We begin with a nanobody modelled against a bacterial (2Fe-2S) ferredoxin domain-containing protein, held mainly by its CDR2 and CDR3 loops.

The target sequence: MIEISICVGSACHLKGAPYIIKSLGKLVDKYNVKDKVNLKGEFCMGDCTKAVCVRVEDKIYSLNKENVQEFFQEIILRRIEK

The starting design: QVQLQESGGGLVQAGGSLRLSCAASGRTGAFYTMGWYRQAPGKEREFVATISIYGMTIYADSVKGRFTISRDNAKNTVYLQMNSLKPEDTAVYYCAAGDDNEYGYFYYEEEMAYWGQGTQVTVSS

Folding the sequences together gives this model.
Amino acid sequence: MIEISICVGSACHLKGAPYIIKSLGKLVDKYNVKDKVNLKGEFCMGDCTKAVCVRVEDKIYSLNKENVQEFFQEIILRRIEK
Amino acid sequence: QVQLQESGGGLVQAGGSLRLSCAASGRTGAFYTMGWYRQAPGKEREFVATISIYGMTIYADSVKGRFTISRDNAKNTVYLQMNSLKPEDTAVYYCAAGDDNEYGYFYYEEEMAYWGQGTQVTVSS
Repeated sequence: MIEISICVGSACHLKGAPYIIKSLGKLVDKYNVKDKVNLKGEFCMGDCTKAVCVRVEDKIYSLNKENVQEFFQEIILRRIEK
Repeated sequence: QVQLQESGGGLVQAGGSLRLSCAASGRTGAFYTMGWYRQAPGKEREFVATISIYGMTIYADSVKGRFTISRDNAKNTVYLQMNSLKPEDTAVYYCAAGDDNEYGYFYYEEEMAYWGQGTQVTVSS
């Protein structure tokens, strides 16, 4: 079970968190990995100056409309395959 | 006409458990977001937990690790499993639901289009 924590604080909301959250949910469904991925919201990740902050394990990623699909394919799906 | 019906409230001793249910009627499609809010006497209504149609959960810090939100999209029903209850959890609990829009997956109560009547949860010491 891979935990994906997505920033839901007000700063990240203005930077496009709604789109990222919706996109990740659709990707989990598209690749049929709902039983392997746990999506959670988190209010305080500490870095509000970047794009939408998403934490997987110990690493924080900066996501936007242009990279969310690549993030899912290269980071999430690879970890599921391991 | 959409209606939300809460059930499962009641009186319970501290440390006990309750499971709240909320069934939506008057609509055939699943809501994008369903969730729970609560209001204690003399306080403003506060966020407890939400769950998206894709299963993304958000919890208030005060209930993390003790409460679990879940949903059954086919039944348009949301649940709240409340464990390790404290007297501070005493409140009227409201079910809420929101549709797919720019803000409908977030915890903001302003984004919730539909509300239930509330169910009382009382936790005795």

Numbering is sequential along each chain, with no antibody scheme. In CDR2, T57 pairs its backbone with target strand residues L39 and G41, flanked by Y54, M56 and I58. In CDR3, D100 forms a salt bridge with target K22, and aromatic residues meet target H13, I21 and F43. CDR1 adds Y32. Every structure and binding effect here is predicted, not measured. Each step mutates the best design so far, which we call the reference.

The first mutation is Y54L, at a tyrosine lying on target helix residues G25, K26 and D29. Predicted affinity is lower, so the reference stays. The variant cannot be placed reliably, perhaps because leucine lacks a flat ring to cover the helix.

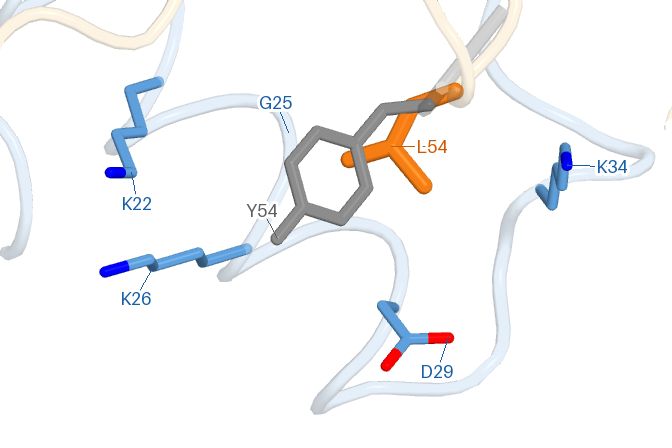
Y54L, old side chain gray and new orange, with target G25, K26 and D29 in blue. These views use one predicted model apiece and draw its polar contacts as dashes; some don't hold up in repeat predictions, and the text doesn't count them.

Next, Y103D replaces a CDR3 tyrosine resting against target H13. Predicted affinity is higher, and this becomes the reference. D103 makes a backbone hydrogen bond to H13, while binder Y105 gains contact with target V8, H13 and A17. The benefit may come from the loop settling differently.

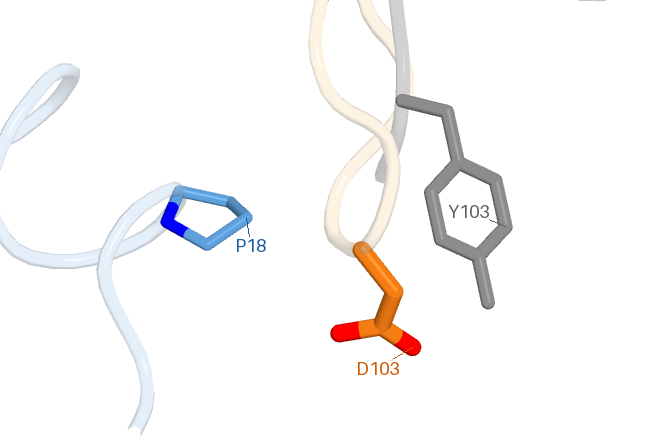
Y103D near target P18, with the old binder laid onto the new pose.

Now we pair Y54V with Y105T. Y54 covers the helix, while Y105 nestles among target V8, G9, H13, A17, P18 and I21, hydrogen bonding to the backbones of G9 and H13. The pair has far lower predicted affinity and is dropped. No dependable pose emerges. Short, branched side chains probably cannot replace these rings, though we cannot divide the blame.

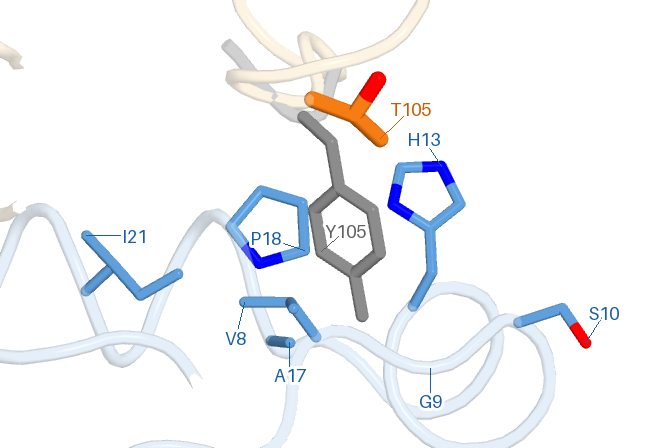
Y105T among target V8, G9, H13, A17, P18 and I21.

E102P changes a CDR3 glutamate that only grazes target P18 and K22. Predicted affinity is about the same, and the reference stands. Proline grazes the same residues, suggesting that the charge contributes little.

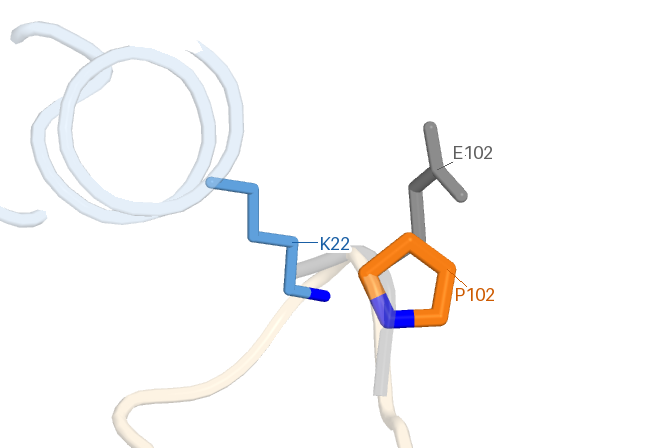
E102P beside target K22.

The next step combines M56F, G104A and Y108H. M56 sits on target I6, I21, L39 and K40; in CDR3, G104 brushes target H13 and P18, and Y108 brushes S10. Together they give higher predicted affinity, and all are carried forward. F56 keeps methionine's partners and adds target V8 and G41, A104 stays peripheral, and H108 has no lasting contact. A ring filling the largely hydrophobic patch between strands and helix is a plausible cause, but is not tested alone.

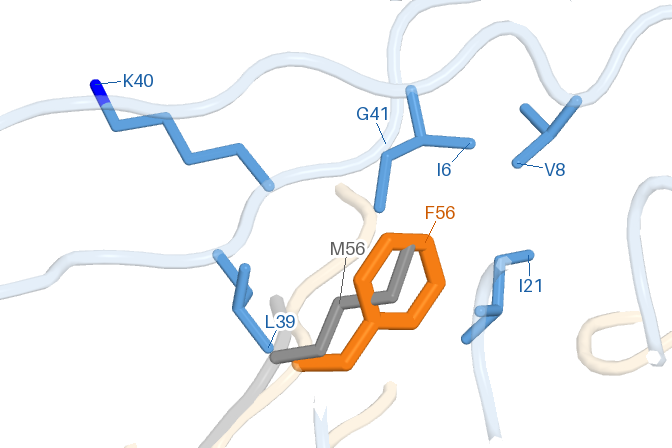
M56F against target I6, V8, I21, L39, K40 and G41.

Then come F56Y, on that patch, and Y105N, at a tyrosine whose partner in this reference's model is target H13. Predicted affinity is far lower, and neither is kept. Y56 loses target V8, while N105 touches and hydrogen bonds to H13. The cost could lie in burying a hydroxyl, in losing the ring at 105, or both.

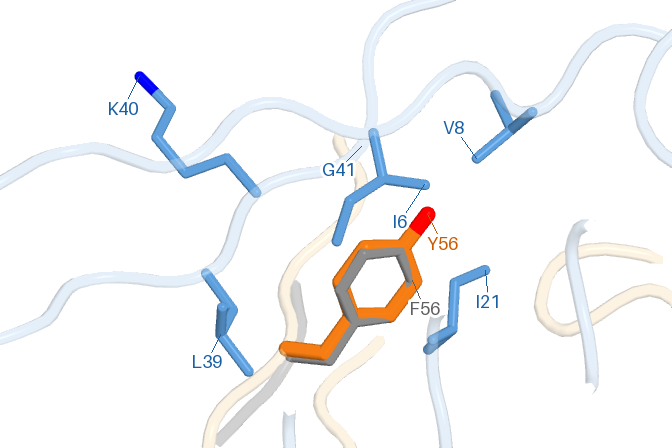
F56Y with target I6, V8, I21 and L39.

We next combine S52Q, at a CDR2 serine without stable target contact, and E102P, at the edge of target P18 and K22. Predicted affinity hardly moves, so the reference holds. Q52 skims target I21, P102 skims only P18, and binder I58 loses target V8. These small shifts may offset one another.

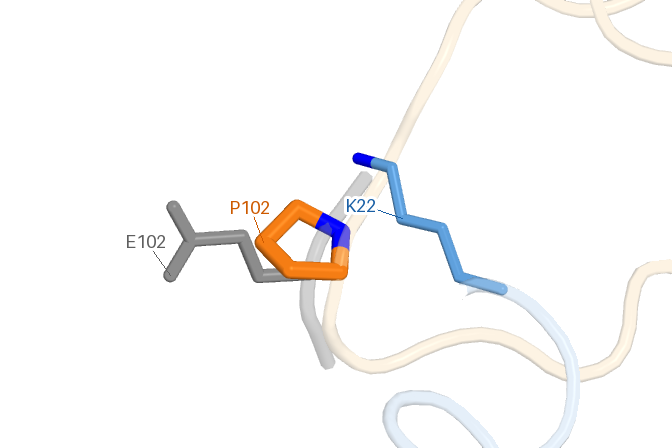
E102P near target K22.

In CDR1, A30P and T33A alter residues that make no consistent contact with the target. The result is higher predicted affinity and a new reference. Neither replacement engages the target, so contacts do not explain the gain. Proline restricts the backbone and might steady the loop, but that is conjecture.

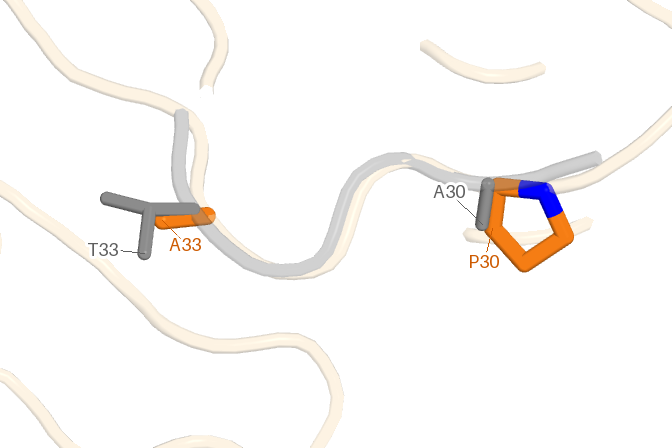
A30P and T33A, with no target residue close enough to draw.

Y32E, F56V and I58Y arrive together. Y32 leans on target K22, F56 fills its patch, and I58 meets target V8 and F43. Predicted affinity ends up far lower, and we discard the set. Its placement is uncertain; lost rings at 32 and 56 or crowding at 58 could each contribute.

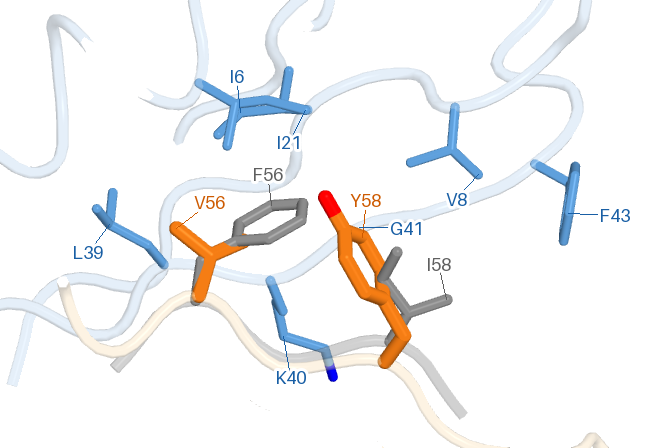
F56V and I58Y with target I6, V8, I21, L39 and F43.

Y107N replaces a CDR3 tyrosine that lies against target V8 and F43 and hydrogen bonds to the V8 backbone. Predicted affinity is essentially unchanged, and the tyrosine stays. N107 merely brushes F43, so those convincing-looking contacts apparently add little.

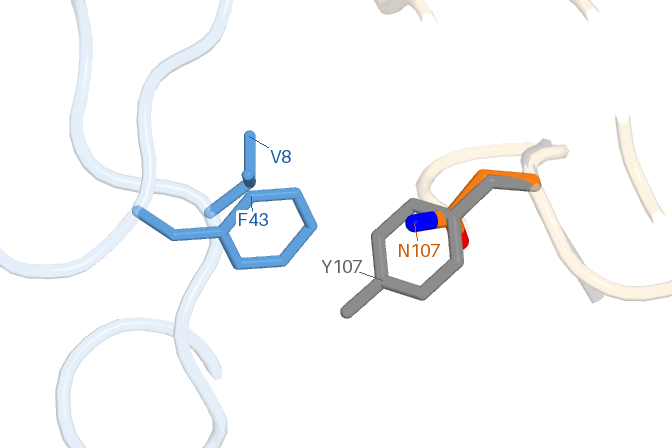
Y107N beside target V8 and F43.

Now S52Q comes alone, the serine still making no stable contact. Predicted affinity is higher, and Q52 joins the reference. It reaches target I21 only lightly, which is a thin explanation. The earlier step with this mutation included E102P and lacked the CDR1 changes, so context may matter.

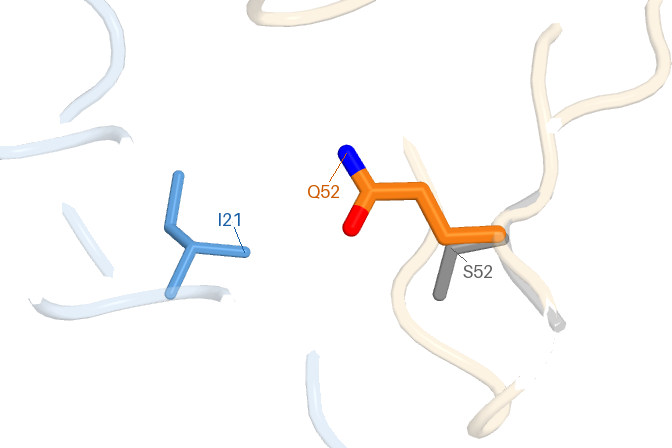
S52Q beside target I21.

F56R exchanges the ring lying on target I6, V8, I21, L39, K40 and G41 for arginine. With predicted affinity far lower, phenylalanine remains. The variant finds no convincing pose, probably because a flexible, charged side chain suits this hydrophobic surface poorly. Here the effect belongs to position 56 alone.

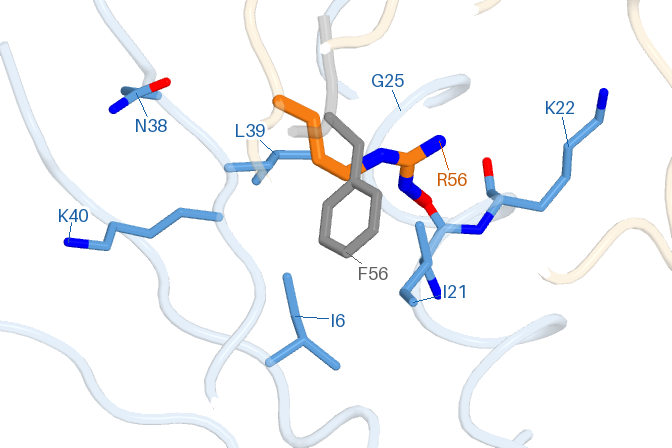
F56R among target I6, I21, K22, L39 and K40.

Y54F and F56P change the rings on the target helix and the adjoining patch. Again predicted affinity is far lower, and the reference is unchanged. F54 retains target G25, K26 and D29, whereas P56 touches only I21, G25 and L39. Proline is the likelier cause, since it covers less and may strain the backbone pairing next door.

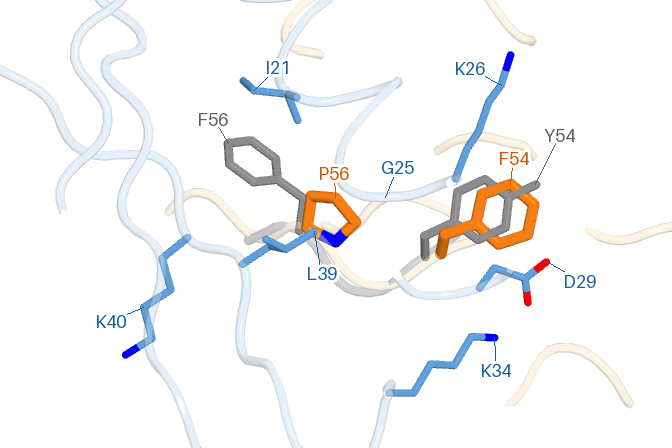
F56P and Y54F with target I21, G25, K26, D29 and L39.

Staying in CDR2, we take G55I, F56L and I58V. G55 grazes target L39, F56 spans its patch, and I58 contacts target V8 and F43. This combination gives far lower predicted affinity and is set aside. I55 now rests on L39, but L56 loses target I6, V8 and G41, V58 loses V8, and binder Y54 loses target D29. Thinner coverage of the strands plausibly outweighs the added contact.

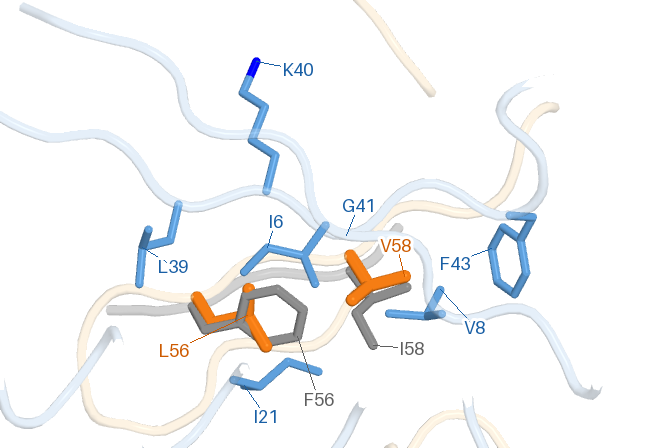
F56L and I58V with target I6, V8, I21, L39 and F43.

E102P returns by itself, with the glutamate still just reaching target P18 and K22. Predicted affinity stays level, and we keep glutamate. Proline makes the same faint contacts, consistent with a tolerant position.

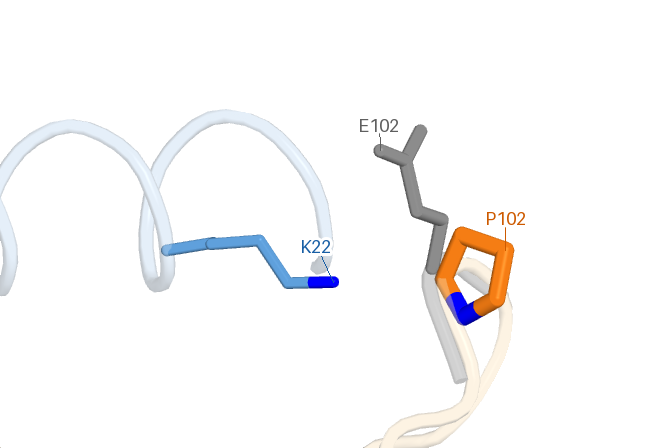
E102P with target K22.

Y105F removes the hydroxyl from a tyrosine that contacts target V8, H13, A17, P18 and I21 and hydrogen bonds to the G9 and H13 backbones. There is no clear change in predicted affinity, so the reference stands. F105 loses the hydrogen bonds but preserves the packing, suggesting that the ring matters more.

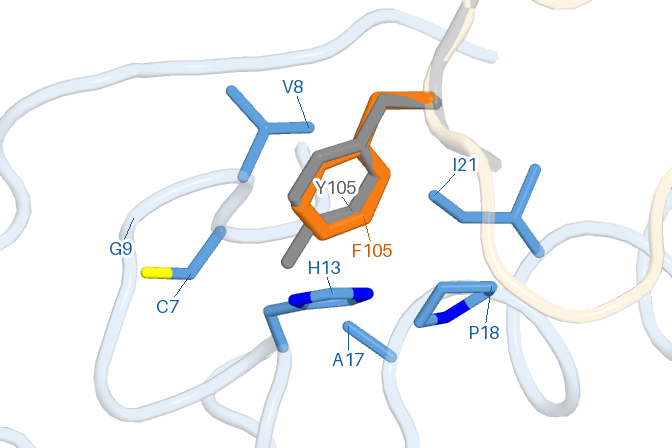
Y105F among target V8, G9, H13, A17, P18 and I21.

The best design overall carries A30P, T33A, S52Q, M56F, Y103D, G104A and Y108H, and its predicted affinity is far higher than that of the start.

Its sequence: QVQLQESGGGLVQAGGSLRLSCAASGRTGPFYAMGWYRQAPGKEREFVATIQIYGFTIYADSVKGRFTISRDNAKNTVYLQMNSLKPEDTAVYYCAAGDDNEDAYFYHEEEMAYWGQGTQVTVSS

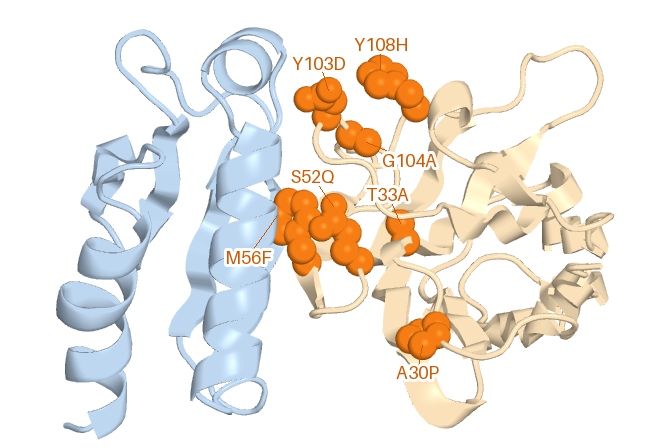
The final complex, target pale blue and binder pale orange, with side chains that differ from the start as orange spheres.

So what does this target want? The predictions favor phenylalanine at binder position 56, covering target I6, V8, I21 and L39, beside the backbone pairing of binder T57. They favor an aromatic ring at 54 along the helix, and tyrosine or phenylalanine at 105 near target H13. Aspartate is preferred to tyrosine at 103, and Q52 and the P30 and A33 pair help in this setting for less evident reasons. Binder Y32, I58 and D100 keep their contacts, though none is tested alone, while 102 and 107 tolerate the replacements tried. The predictions argue against arginine at 56, leucine at 54, and combinations that trade the rings at 54, 56 or 105 for smaller side chains.